Substitutions in a minibinder against a Streptosporangium sigma24 family protein

The target was a DNA-directed RNA polymerase specialized sigma24 family protein from Streptosporangium, possibly just one domain of it.

Target sequence: MNPALKPEKSMLPHRSRSRRPGDRQPSADPLLLALTEQVDAACAGLAVQAPASRLRSLADLRAALHEVADEALRQAMRQARGEGWSLRRIAAHAGCSHEQVRQMLQDGPR

Starting binder sequence: PSRFARDLERHIKRFFSRAEDNLPIAIKVSSIVKNIILQLIPEEEKEEINRTFERVLKKQIKEFLA

Every structure and outcome here was computed, and nothing said about binding has been checked by experiment.

Trial 1. The substitution D7I replaced an aspartate in binder helix 1 that sat close to another negative charge, the target's E67. It outperformed the starting design in silico by a wide margin and became the running best. The isoleucine lay against target E67 and E71, and a few contacts shifted elsewhere, including a new one between binder I25 and target Q49. The likely benefit was twofold: the repulsion disappeared, and a compact hydrophobic side chain fitted against the nonpolar stems of the glutamates.

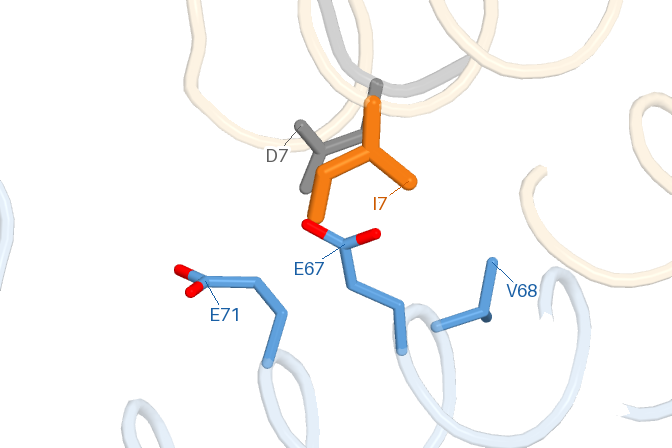
D7I, with the old side chain in gray, the new one in orange, and target E67, V68 and E71 in blue. These views use one predicted model apiece and draw its polar contacts as dashes; the text counts only contacts that most of the models share.

Trial 2. L40F put an aromatic ring in binder helix 2, where the leucine had rested on target L31. The change was predicted to be tolerated, with no real gain, so leucine stayed. The phenylalanine contacted target L35, V68 and A72 instead. It seems to have traded one hydrophobic contact surface for another of similar value.

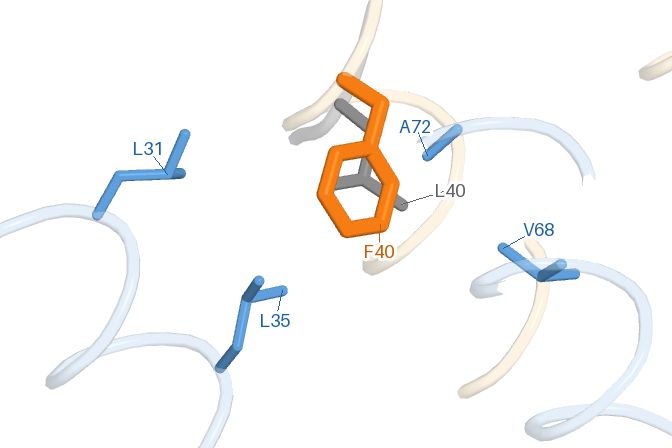
L40F beside target L31, L35, V68 and A72.

Trial 3. I7Y exchanged the binder isoleucine lying against target E67 and E71 for tyrosine. This variant underperformed the running best badly in silico and was dropped. Tyrosine touched the same glutamates, and new contacts even appeared from binder R14 to target D60 and from binder Q39 to target L31, so the contacts did not explain the loss. Possibly the long, rigid ring fitted poorly where isoleucine had sat comfortably. Being uncharged was evidently not enough at this position.

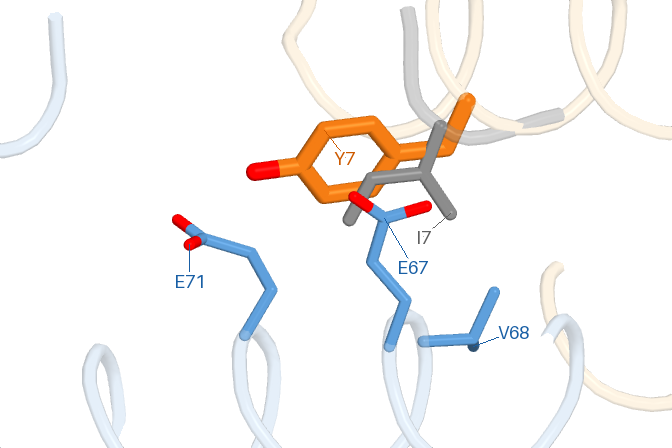
I7Y with target E67, V68 and E71.

Trial 4. In binder helix 1, F15L shortened a side chain that had covered target D60, L61 and A64. The variant ran about level with the running best in silico, and F15 was retained. Leucine kept only D60, but binder V29 and V33 picked up target L61 and A64, respectively. Those helix 2 valines may have made up for the missing ring.

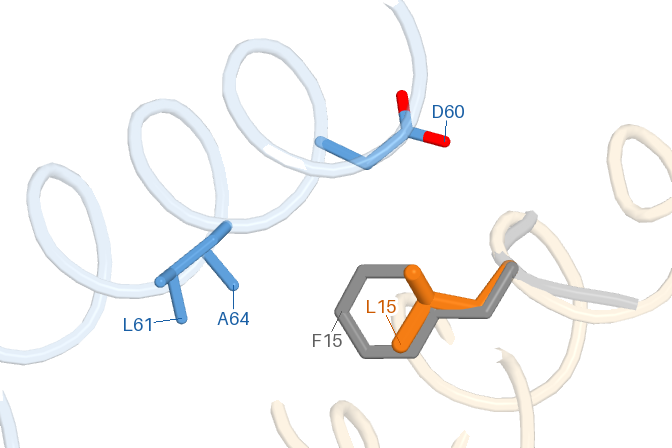
F15L next to target D60, L61 and A64.

Trial 5. I36A cut back a residue of binder helix 2 that had been in contact with target L35, Q38 and L65. The truncation was predicted to be tolerated, though it was not carried forward. Alanine only grazed L65, while binder V29 gained target L61 and binder I25 lost target Q49. The isoleucine had probably been contributing less than its contacts suggested.

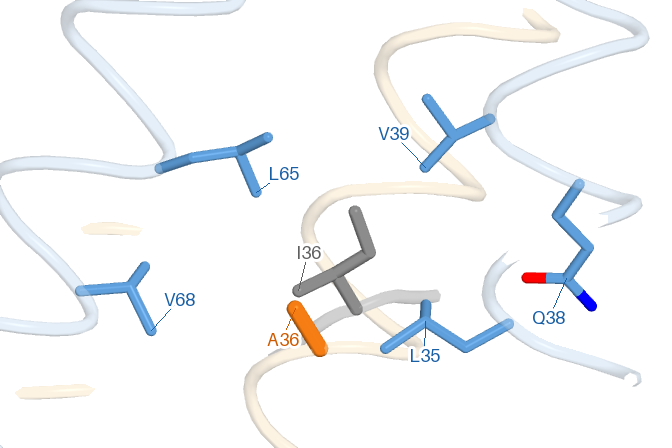
I36A among target L35, Q38, V39, L65 and V68.

Trial 6. F4A removed a ring near the start of binder helix 1 that had spread over target V68, E71, A72 and Q75. Performance in silico was essentially unchanged, and the running best kept F4. Alanine made no lasting contact with the target, and binder F15 also lost target L61. The contacts gave no reason why this cost so little; perhaps the rest of the interface was enough to hold the helix in place.

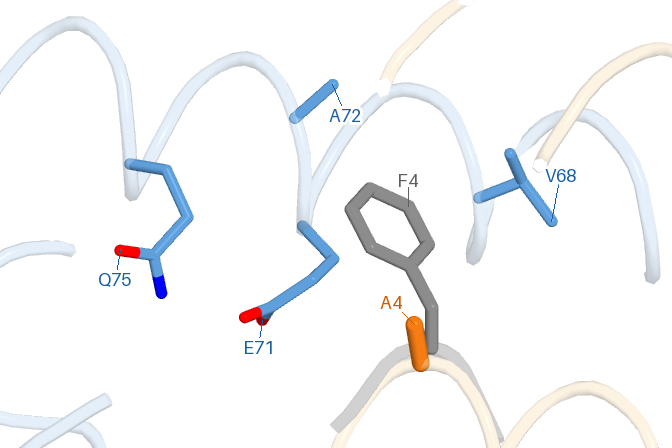
F4A with target V68, E71, A72 and Q75.

Trial 7. R18E reversed a charge in binder helix 1. The arginine had lain along target R56 and D60, forming a salt bridge with D60 despite the nearby positive charge of R56. The substitution was predicted to be damaging and was discarded. Glutamate lost both the packing and the bridge, and placed its own negative charge near D60. Pairing with D60 apparently mattered more than avoiding R56.

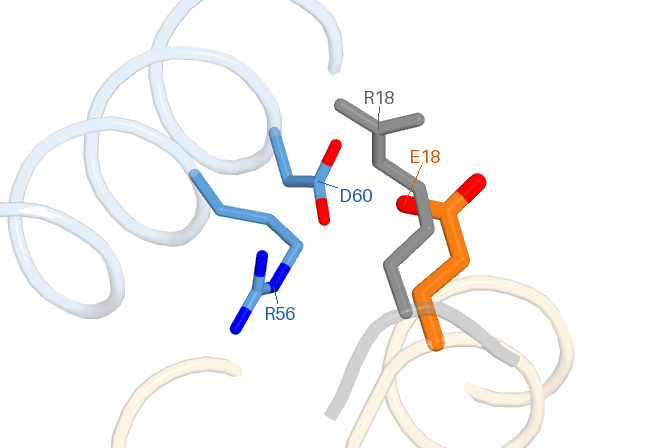
R18E near target R56 and D60.

Trial 8. I36F enlarged the binder isoleucine that touched target L35, Q38 and L65. It outperformed the running best in silico and was carried forward with D7I. The ring kept L35 and L65, gave up the polar Q38, and reached target V68 and A69. Binder V29 and V33 also settled onto target L61 and A64. Since alanine had matched isoleucine here, a reasonable inference is that only the larger side chain reached far enough into this hydrophobic patch to add much.

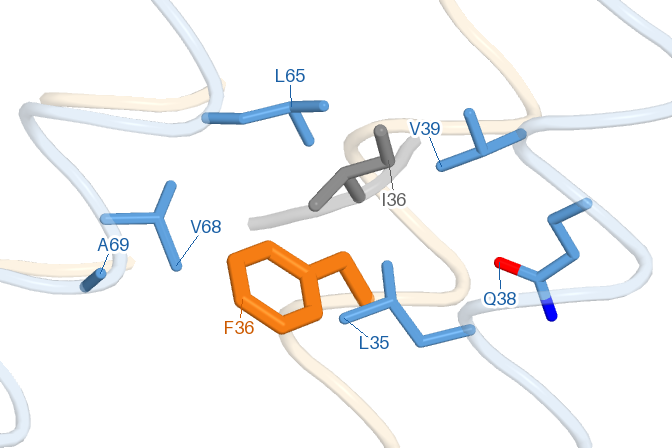
I36F among target L35, Q38, V39, L65, V68 and A69.

Trial 9. N22S altered a binder loop residue that made only glancing contact with target Q49. The prediction was neutral, so asparagine remained. Serine brushed Q49 just as lightly, and swapping one small polar side chain for another presumably left this part of the interface much as it was.

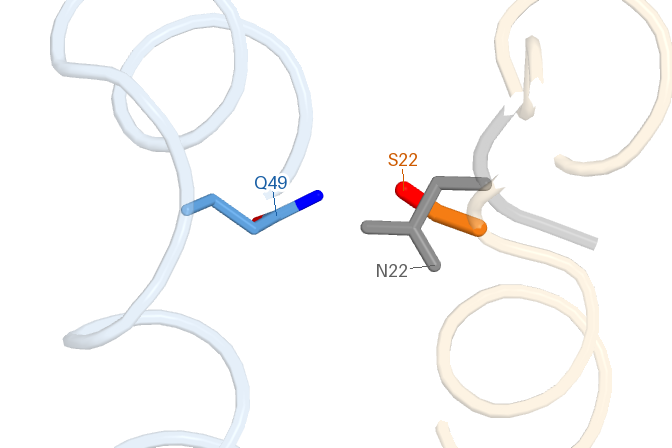
N22S beside target Q49.

Trial 10. K28H replaced a lysine of binder helix 2 that skimmed target A41, A42 and G45. It was predicted to be tolerated and left the running best unchanged. Histidine retained just a faint contact with A41, and elsewhere binder R3 came away from target P109. With so little contact to begin with, position 28 probably had little to lose.

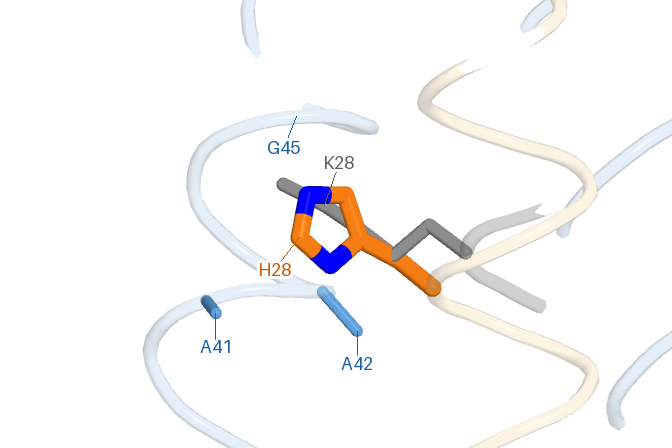
K28H with target A41, A42 and G45.

Trial 11. R18Y put tyrosine in place of the binder arginine that leaned on target R56 and formed a salt bridge with target D60. The variant underperformed in silico, and R18 was kept. Tyrosine still lay against both target residues but could not form the bridge. Taken with R18E, this suggested that the positive charge facing D60 was the valuable feature, and that packing alone could not replace it.

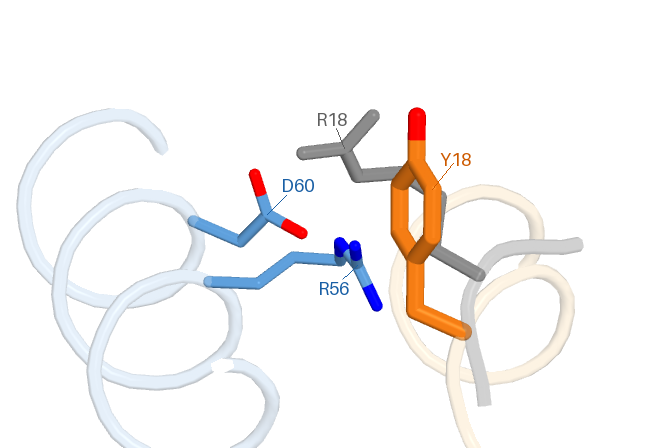
R18Y near target R56 and D60.

Trial 12. I37N introduced a polar amide into binder helix 2, where isoleucine had sat against target V68. It was predicted to be severely damaging and was rejected. The variant could not be placed reliably on the target, so there were no trustworthy new contacts to read. Asparagine is costly to bury without hydrogen-bond partners and is a poor helix former, so it may have disrupted the hydrophobic interface, the binder's own fold, or both.

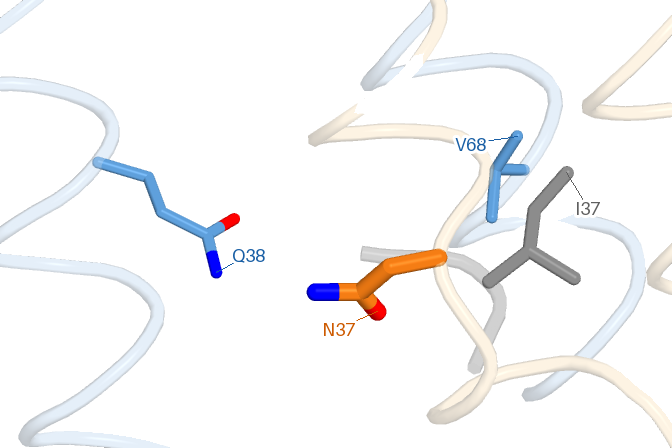
I37N laid onto the earlier design's pose, with target Q38 and V68.

Trial 13. F4Y added a hydroxyl to the binder ring that contacted target V68, E71, A72 and Q75. The variant neither outperformed nor underperformed the running best in silico and was not adopted. Tyrosine preserved those contacts and added a hydrogen bond to the backbone of A72. That bond may merely have repaid the cost of taking the hydroxyl out of water. As with alanine, position 4 looked permissive.

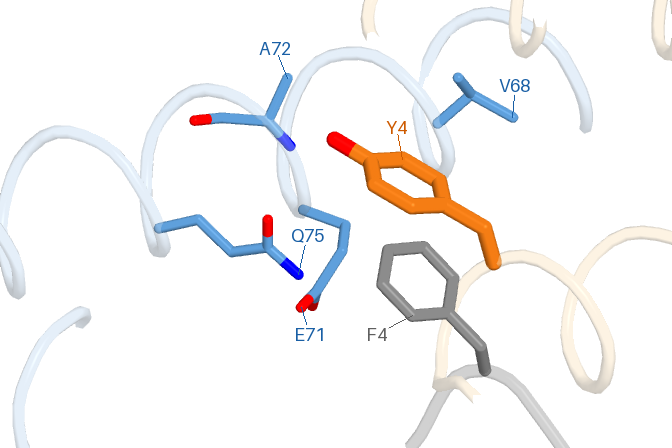
F4Y with target V68, E71, A72 and Q75.

Trial 14. L57V shortened a residue in binder helix 3 that had no persistent contact with the target. The substitution was predicted to be neutral, and leucine stayed. Valine did not engage the target either, although binder R18 no longer sat close to the charge of target R56. A conservative change outside the contact surface probably had little means of affecting it.

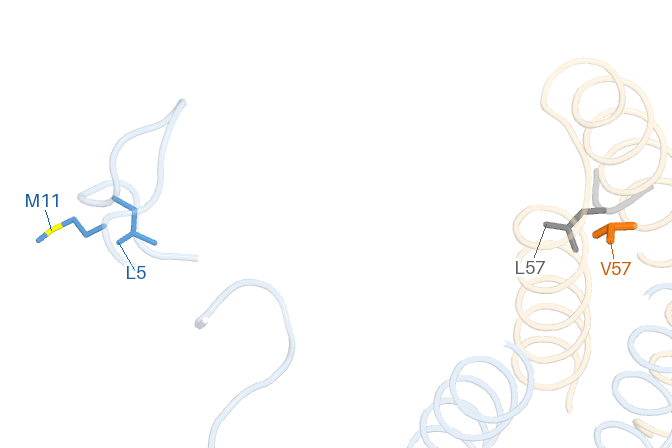
L57V with target L5 and M11.

Trial 15. R3E reversed a charge at the start of binder helix 1. The arginine had touched target E71 and P109, with a salt bridge to E71 and the like charge of target R74 nearby. The reversal was predicted to be tolerated, and the running best stood. Glutamate stayed against E71, now as a like charge, and lost P109. The contacts did not explain the lack of a penalty, though charges at a helix end may be mobile and well screened by water.

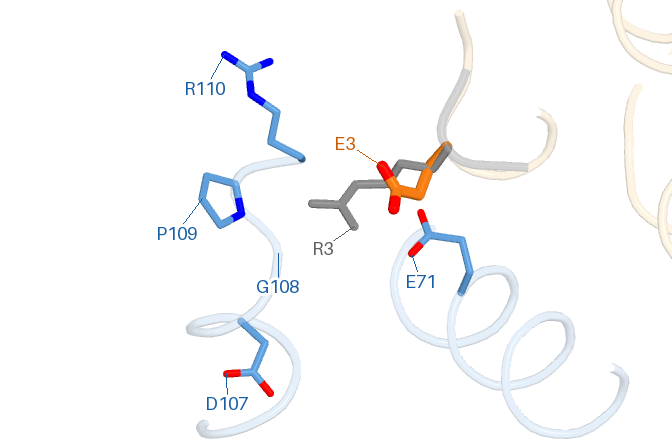
R3E near target E71, D107, G108, P109 and R110.

Trial 16. Q39L swapped a glutamine of binder helix 2, which rested on target L31, for leucine. This was predicted to be advantageous, and it joined D7I and I36F in the running best. Leucine contacted both L31 and L32 of the target. Elsewhere, binder I32 reached target L35, binder N22 hydrogen-bonded to target Q49, and binder R3 did so to the backbone of target G108. A nonpolar side chain likely suited the target's leucines better than an amide had, and the more distant changes may have helped too.

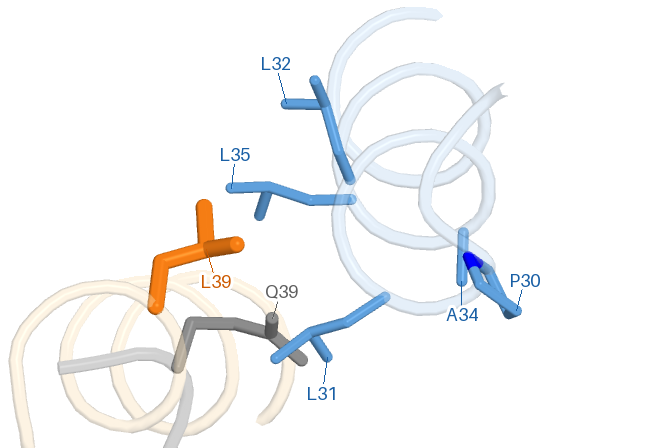
Q39L among target P30, L31, L32, A34 and L35.

Trial 17. L38K placed a charge at the neighboring binder position, where leucine also touched target L31. The variant performed on a par with the running best in silico and was not taken forward. Lysine maintained the L31 contact, plausibly through its long hydrocarbon stem. The hydrogen bond from binder R3 to target G108 disappeared without evident cost.

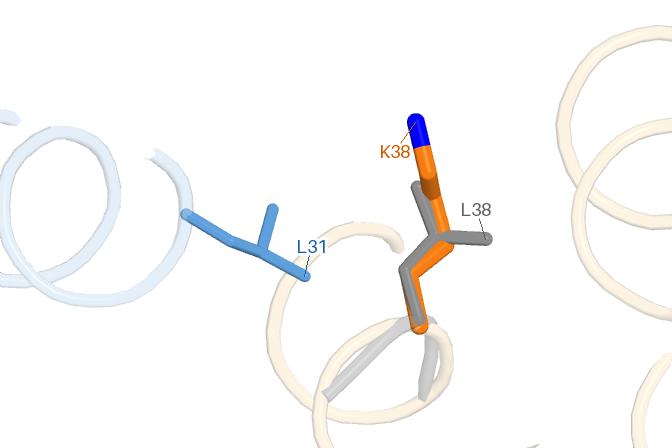
L38K beside target L31.

Trial 18. R3V replaced the binder arginine that now formed a salt bridge with target E71 and a hydrogen bond to the target's G108 backbone, close to the positive target residues R74 and R78. The change was predicted to be tolerated, and R3 remained. Valine lay against target E71 and P109, with neither the polar bonds nor the repulsion. Since positive, negative and nonpolar side chains had fared alike, position 3 probably contributed little overall.

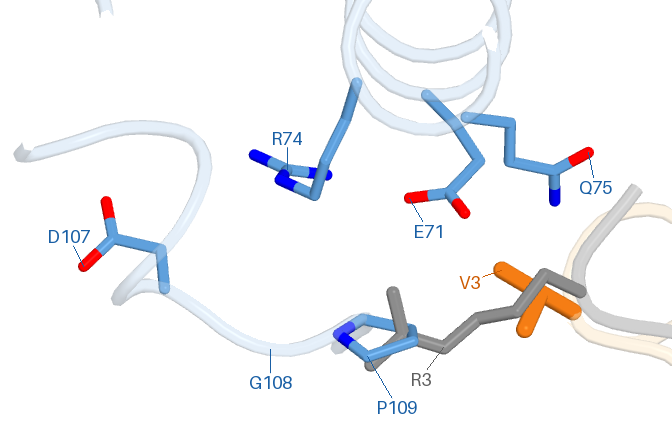
R3V with target E71, R74, Q75, D107, G108 and P109.

Trial 19. I25L moved the branch point of a side chain in binder helix 2 that covered target G45 and L46. It made no appreciable difference in silico, so isoleucine was kept. Leucine held L46 but not G45, and a few other contacts lapsed, including that of binder I32 with target L61. Either hydrophobic shape appeared adequate beside L46.

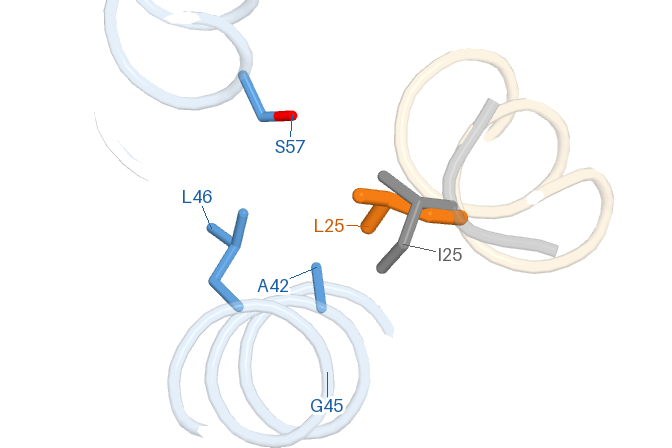
I25L next to target A42, G45, L46 and S57.

The best design overall was the one from trial 16, which carried D7I, I36F and Q39L and far outperformed the start in silico, with a confidently predicted interface.

Final binder sequence: PSRFARILERHIKRFFSRAEDNLPIAIKVSSIVKNFILLLIPEEEKEEINRTFERVLKKQIKEFLA

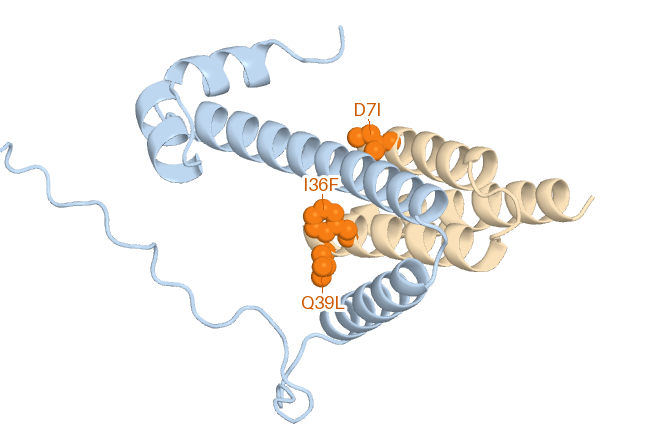
The whole final complex, with the target in pale blue, the binder in pale orange, and the side chains from D7I, I36F and Q39L as orange spheres.

Against this target, the predictions favored a hydrophobic face on binder helix 2. That meant a large aromatic residue at position 36 against target L65 and V68, isoleucine at 37 against target V68, and leucine at 39 against target L31 and L32. On binder helix 1, they favored a compact aliphatic side chain at position 7, lying along target E67 and E71, and a positively charged arginine at 18 to pair with target D60.

The choices to avoid, by the same predictions, were aspartate or tyrosine at binder position 7, an acidic or neutral aromatic replacement at 18, and a polar residue such as asparagine at 37. Binder positions 3, 4, 15, 22, 25, 28, 38, 40 and 57 accepted the substitutions tried, although each was tested singly and combinations might behave differently. Apparent contacts alone were a poor guide, since the salt bridge from binder R3 to target E71 could be given up with no clear predicted cost, while both variants that lost the bridge from binder R18 to target D60 underperformed in silico.